The target is a PAS domain-containing protein from Parvibaculaceae.

Target sequence: MSTDDSQRLISGWVYEAMQPEVANAAAAAVSAPLDQVPRQHGPVKLTHVAHAFLAYWWHVRGDKIMPDATDIVIPQLRTLAPYVRYMHWDGDKLIHRLWGSALTEGIGLDLTGHDALAYIPEERRDANRNLFRSLHTHQCGLVVLVRNDSRSEGLMAELTFLPVATGPGKPQRLIGTMQWRRAEGASVVLPIESGKPQELNLEAILFLDLGAGLPDQDLLAGL

Starting binder sequence: MNYTLEELAEILEELFPIADKEDFDELFGIYLDVLEMINNEDDIDEERVEELTEEVRAFMEKLIS

Every structure here is predicted, and every verdict on binding is computed from those structures rather than measured.

Will the target be bound less tightly after mutating the binder's Phe16 to Tyr, Phe24 to Val and Tyr31 to Trp? Yes, less tightly, the prediction says. Position 16 lies in the first helix and the others in the second. Neither design docks convincingly, so contacts cannot explain the drop. The starting binder remains the running best.

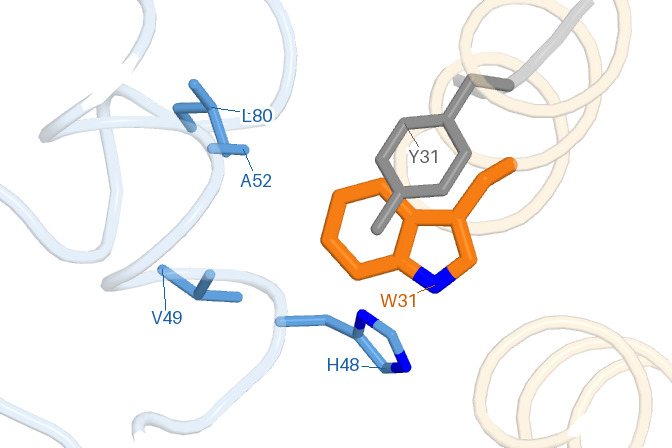
Binder Tyr31 to Trp near target His48, Val49, Ala52 and Leu80, with the old side chain gray, the new one orange and target residues blue. Throughout, dashed lines are the polar contacts of just the one model drawn; only those that persist from model to model count as bonds in the text.

Is the interaction likely to be reinforced by Leu32 to Asp? No, likely undermined. A hydrophobic side chain in the second helix becomes a charged one, but there is no reliable pose in which to judge its surroundings.

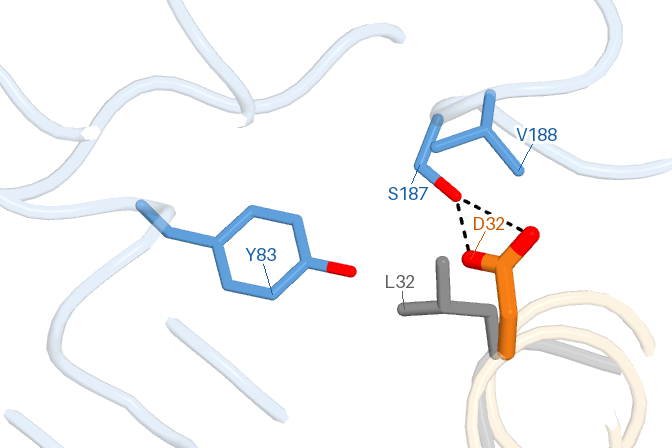
Leu32 to Asp, with the old binder overlaid on the new pose, near target Tyr83, Ser187 and Val188.

Is the mutant with Glu6 to Arg, Glu13 to Asp, Phe24 to Met and Phe28 to Tyr stronger, weaker or unchanged? It is predicted to be weaker. These mutations span the first two helices and leave the binder's placement uncertain, so the cause is unclear.

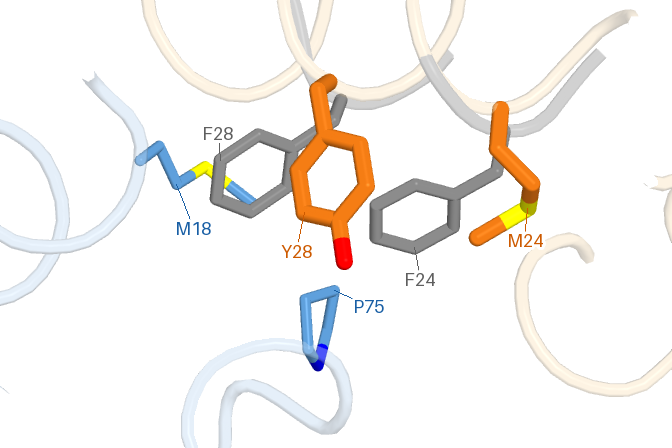
Phe28 to Tyr and Phe24 to Met, overlaid near target Met18 and Pro75.

Do Ala9 to Ser, Glu10 to Phe and Leu35 to Ala make a better binder than the running best? No, a poorer one in the model. The first helix gains a hydroxyl and a ring and the second loses hydrophobic bulk, with no credible interface emerging.

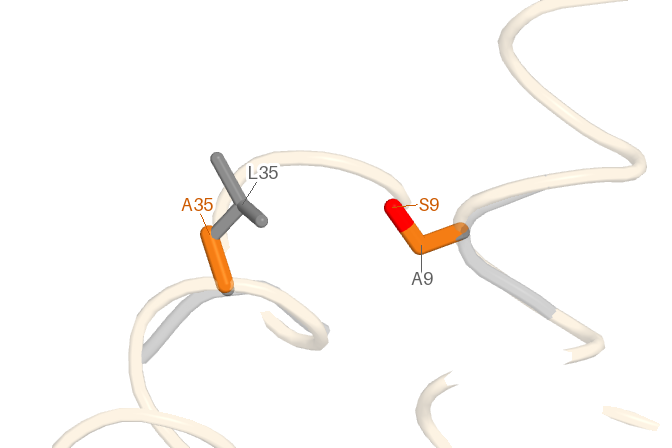
Leu35 to Ala and Ala9 to Ser, with no target residue close enough to draw.

Does the Phe28 to Leu mutant retain less affinity than the running best? Yes, it is expected to retain less. The second helix gives up an aromatic ring, though no trustworthy contacts show why that matters.

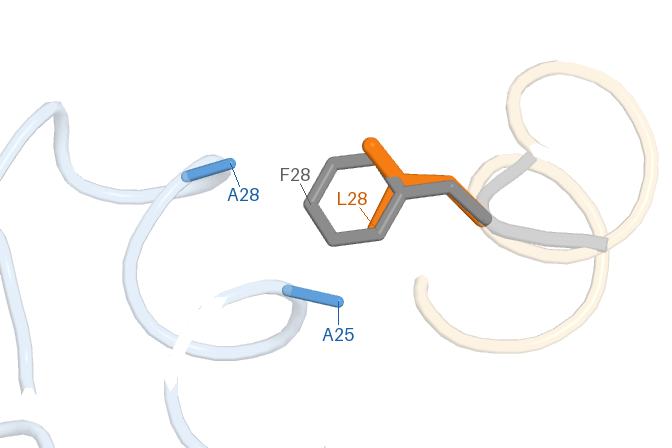
Phe28 to Leu, overlaid near target Ala25 and Ala28.

Does binding rise after Glu36 to Leu? No, predicted binding falls. Trading an acid for a hydrophobic group on the second helix yields no settled pose to interpret. The running best is still the starting sequence.

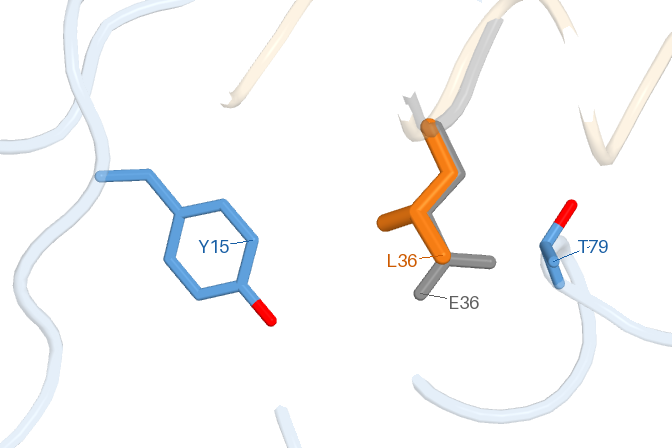
Glu36 to Leu, overlaid near target Tyr15 and Thr79.

Will the target be held less tightly after Glu13 to Met, Pro17 to Val, Asp25 to Pro and Leu35 to Phe? No, far more tightly in the prediction, and a well-defined complex appears. In the first helix, Met13 lies against target Arg39, His48 and His51, while Val17 grazes target Gln36, Val37 and His51. In the second, Pro25 meets target His59, and Phe35 nestles among target His48, Val49, Thr79, Leu80 and Tyr83.

That largely nonpolar patch plausibly suits a broad ring, and replacing two acids may make the binder's face easier to bury. No single mutation can claim the credit. All four are carried into the new running best.

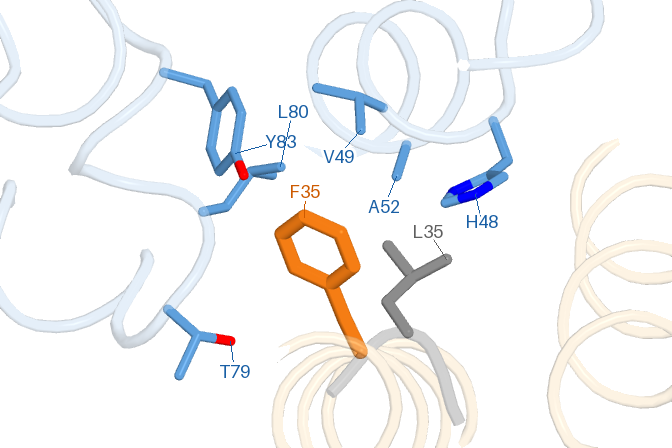
Leu35 to Phe among target His48, Val49, Ala52, Thr79, Leu80 and Tyr83.

Is Phe28 to Val likely to reinforce the interaction? No, it is likely to undermine it severely. From the second helix, Phe28 rests on target Ala52, Tyr56, Leu77 and Leu80, and with Val the defined pose disappears. Valine is also hydrophobic, so the ring's size and shape probably matter in filling this hollow.

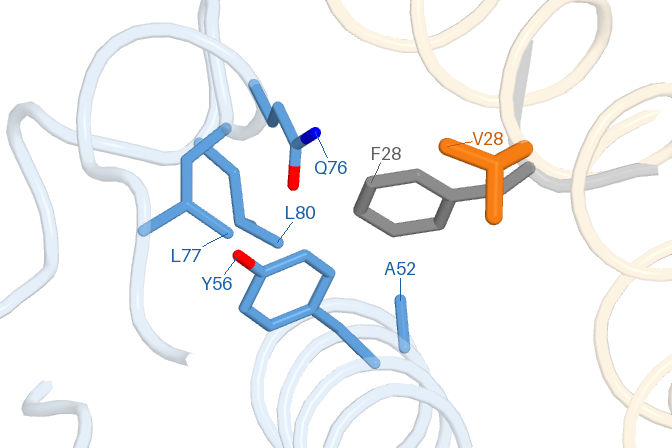
Phe28 to Val, overlaid on the earlier pose beside target Ala52, Tyr56, Gln76, Leu77 and Leu80.

Where does Tyr31 to Phe belong: stronger, weaker or no change? Much weaker, by prediction. Tyr31, in the second helix, presses against target His48 and Ala52 and hydrogen-bonds to that histidine. Phe keeps the ring and removes only the hydroxyl, yet the binder no longer docks reliably. This suggests that the hydrogen bond helps fix it in place.

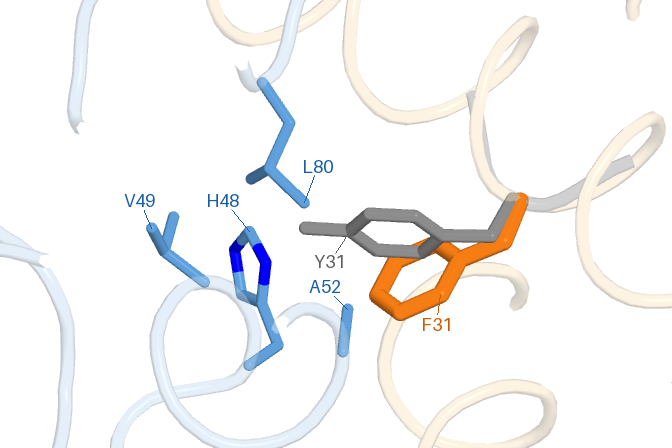
Tyr31 to Phe, overlaid beside target His48, Val49, Ala52 and Leu80.

Is the version with Glu6 to Gln, Phe24 to Leu and Phe28 to Leu a better binder than the running best? No, it is modelled as far poorer, with no dependable pose. Glu6 only brushes target His48, but Phe24 covers target Ala55, Tyr56 and His59, next to Phe28's hollow. Losing both rings probably costs too much packing, although the mutations' effects cannot be separated.

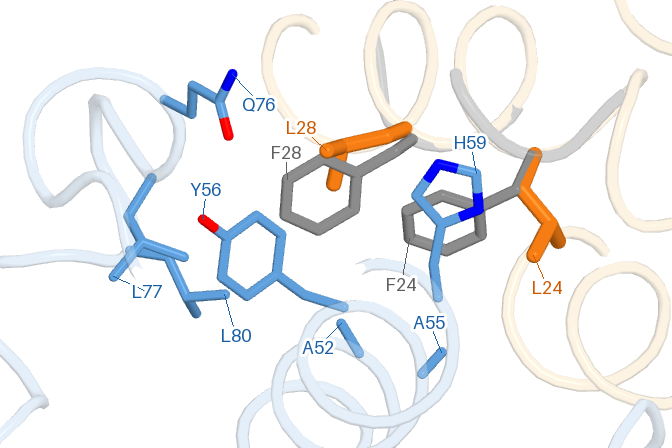
Phe28 to Leu and Phe24 to Leu, overlaid near target Ala52, Ala55, Tyr56, His59, Leu77 and Leu80.

Does the Asp33 to Asn mutant keep less affinity than the running best? Yes, far less is predicted. Asp33 forms a salt bridge from the second helix to Arg78 in a target loop. Asn is nearly the same size but neutral, and the pose becomes uncertain, which points to the negative charge as the useful feature.

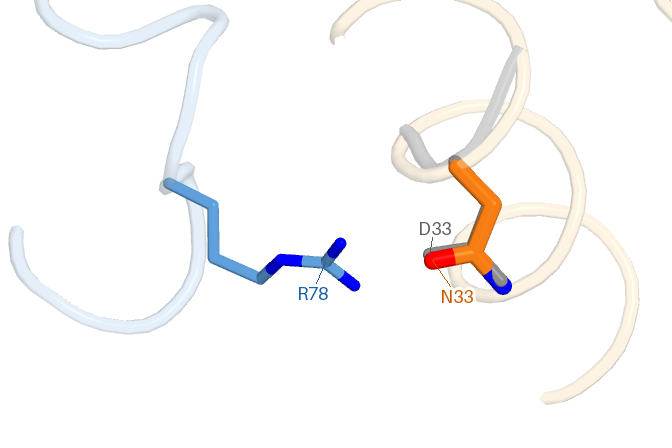
Asp33 to Asn, overlaid beside target Arg78.

Does binding rise with Lys21 to Phe, Pro25 to Ala, Gly29 to Gln and Asn39 to Val? No, computed binding falls sharply and docking becomes unreliable. Lys21, in a binder loop, lies against target Asp35 and forms a salt bridge with target Asp63, which Phe cannot do. Ala offers target His59 less surface than Pro25 does. Gly29 skims target Arg78, and Asn39 skims target Thr79 and Tyr83. The lost charge pair is one possible cause among several.

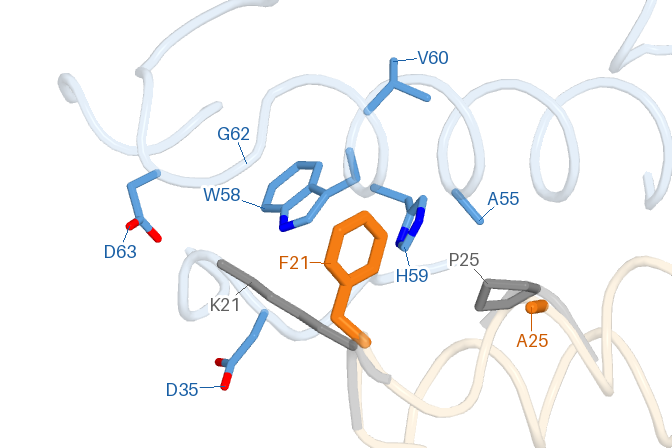
Lys21 to Phe and Pro25 to Ala, overlaid near target Asp35, Trp58, His59 and Asp63.

Will the target be bound less tightly after Val17 to Lys, Phe24 to Leu and Gly29 to Ser? Yes, much less tightly in the model, which finds no firm placement. Val17 and Gly29 make only light contact, whereas Phe24 spans target Ala55, Tyr56 and His59. A second setback involving Leu24 hints that the ring matters, but the added charge at 17 or bulk at 29 could also be responsible.

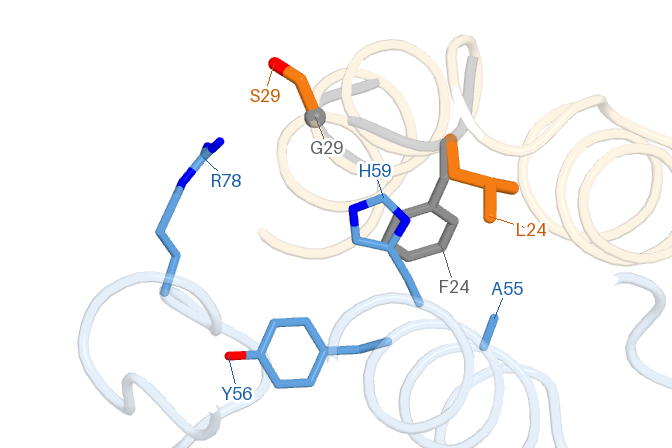
Phe24 to Leu and Gly29 to Ser, overlaid near target Ala55, Tyr56, His59 and Arg78.

Are Phe28 to Trp, Leu32 to Trp and Asp33 to Trp likely to strengthen the interaction? No, they likely weaken it greatly, leaving no clear pose. Leu32 sits against target Leu77 and Arg78, with a backbone hydrogen bond to target Thr79. Three large rings may crowd this stretch of the second helix. Asp33's salt bridge is also removed, and that loss has already proved costly alone.

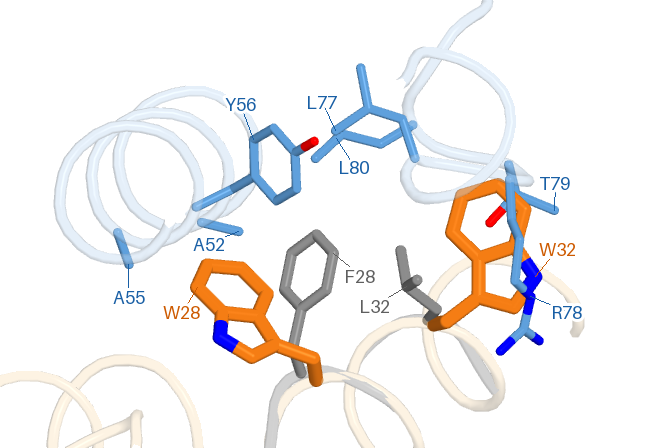
Leu32 to Trp and Phe28 to Trp, overlaid near target Ala52, Tyr56, Leu77, Arg78, Thr79 and Leu80.

Do Glu6 to Val, Ala9 to Ile and Tyr31 to Phe give a stronger binder, a weaker one or no change? A far weaker one is expected, and its placement is uncertain. All three original residues touch target His48, Glu6 only faintly. Removing Tyr31's hydroxyl is enough by itself to cause such a drop, so this mutant says little about the two first-helix mutations.

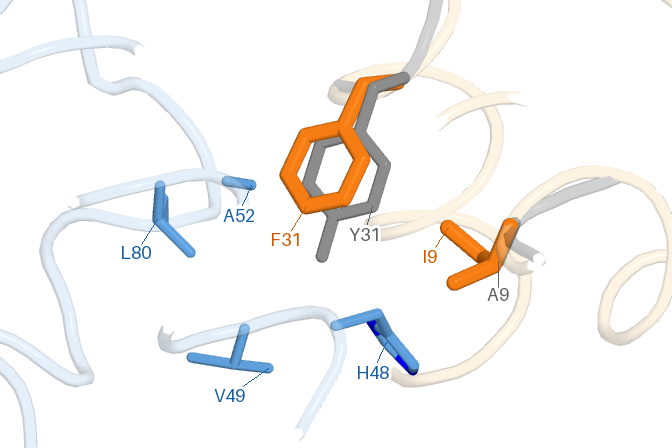
Tyr31 to Phe and Ala9 to Ile, overlaid beside target His48, Val49, Ala52 and Leu80.

Does Ala9 to Ile alone make a better binder than the running best? Yes, a far better one by prediction. Like Ala, Ile leans on target His48, but its larger side chain probably covers the ring more fully. Elsewhere, binder Tyr31 and Leu32 gain contact with target Leu80, while Leu32 loses its backbone hydrogen bond to target Thr79, suggesting a small reseating. Ile9 joins the running best, its benefit apparently masked in the previous mutant.

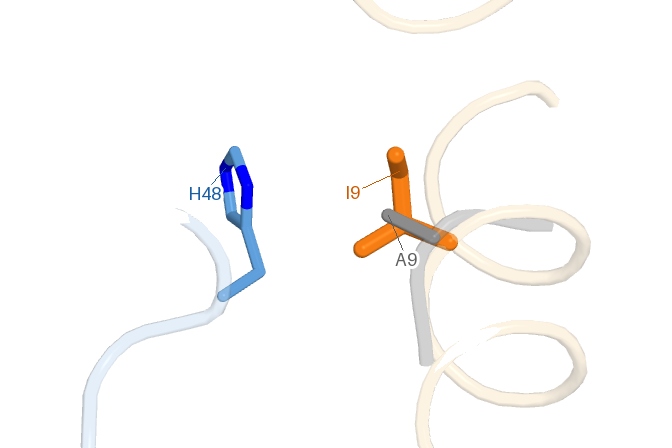
Ala9 to Ile beside target His48.

Does the mutant with Asn39 to Gln, Leu52 to Phe and Met60 to Glu retain less affinity than the running best? No, it is predicted to hold more. Asn39, in the second helix, only grazes target Thr79, whereas the longer Gln reaches target Tyr83 and hydrogen-bonds to it. Binder Met13 also gains a backbone hydrogen bond to target His51, and binder Phe16 settles against the same histidine. Positions 52 and 60, in the third helix, make no lasting target contact before or after. Gln39 offers the most direct explanation, but indirect help from the others is possible. All three are kept.

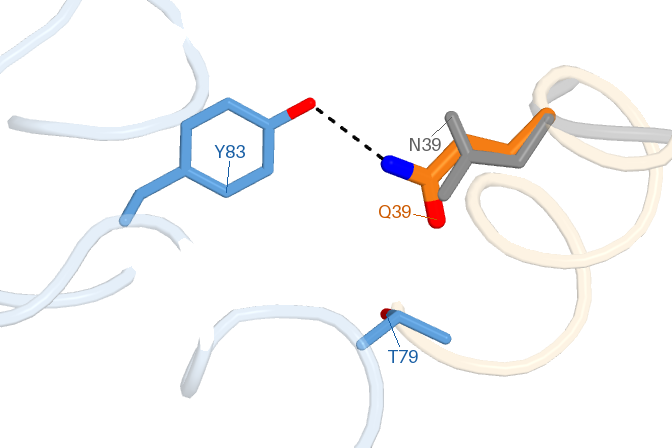
Asn39 to Gln near target Thr79 and Tyr83.

Does binding rise after Phe24 to Val, Leu32 to Tyr, Asp33 to Gly and Phe35 to Ser? No, it drops steeply in the prediction, and the defined pose is lost. The second helix gives up the rings covering the target's Tyr56 and Tyr83 patches, along with Asp33's salt bridge. Tyr may also fit poorly where Leu32 meets target Leu77, Arg78 and Leu80. Any of these could contribute.

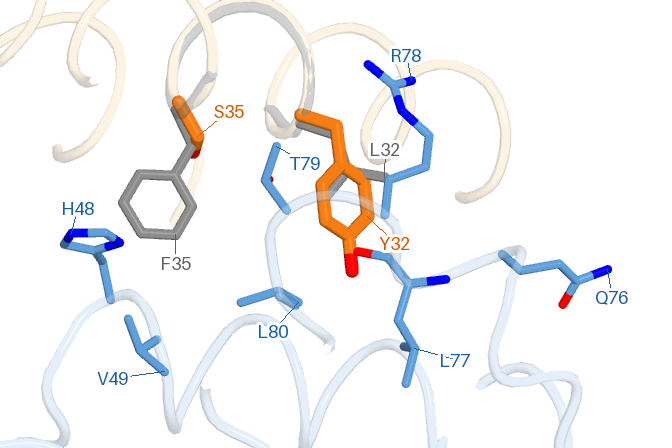
Leu32 to Tyr and Phe35 to Ser, overlaid near target His48, Val49, Leu77, Arg78, Thr79 and Leu80.

The best design overall, predicted to bind far better than the start, carries Ile9, Met13, Val17, Pro25, Phe35, Gln39, Phe52 and Glu60.

Final binder sequence: MNYTLEELIEILMELFVIADKEDFPELFGIYLDVFEMIQNEDDIDEERVEEFTEEVRAFEEKLIS

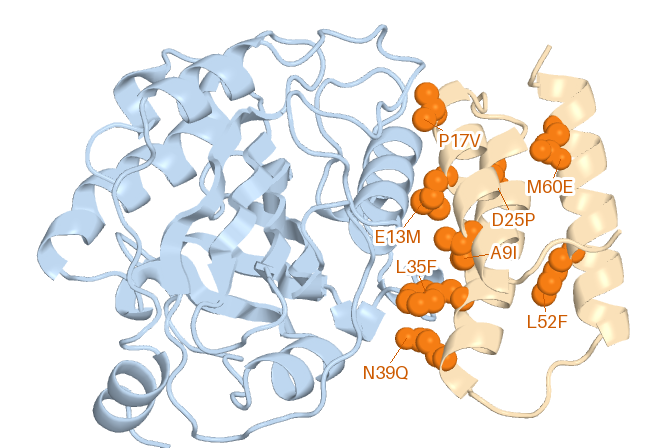
The final complex, with the target pale blue, the binder pale orange and side chains that differ from the start as orange spheres.

For this target, the predictions favor two helices presenting a mostly hydrophobic face. On the first, Ile9, Met13 and Phe16 cover the target's His48 and His51 region, and Val17 makes a backbone hydrogen bond with target Val37. On the second, Phe24, Phe28 and Phe35 supply aromatic packing, supported by Pro25 and Leu32.

Polar partners complete the modelled fit: binder Tyr31 with target His48, binder Gln39 with target Tyr83, binder Glu10 with target Arg39, and binder Asp33 and Glu36 with target Arg78. Single mutations give the firmest support to Ile over Ala at 9, the ring at 28, the hydroxyl at 31 and the negative charge at 33. The predictions argue against giving up any of these and, less directly, against shrinking the rings at 24 and 35 or putting a bulky aromatic at 32.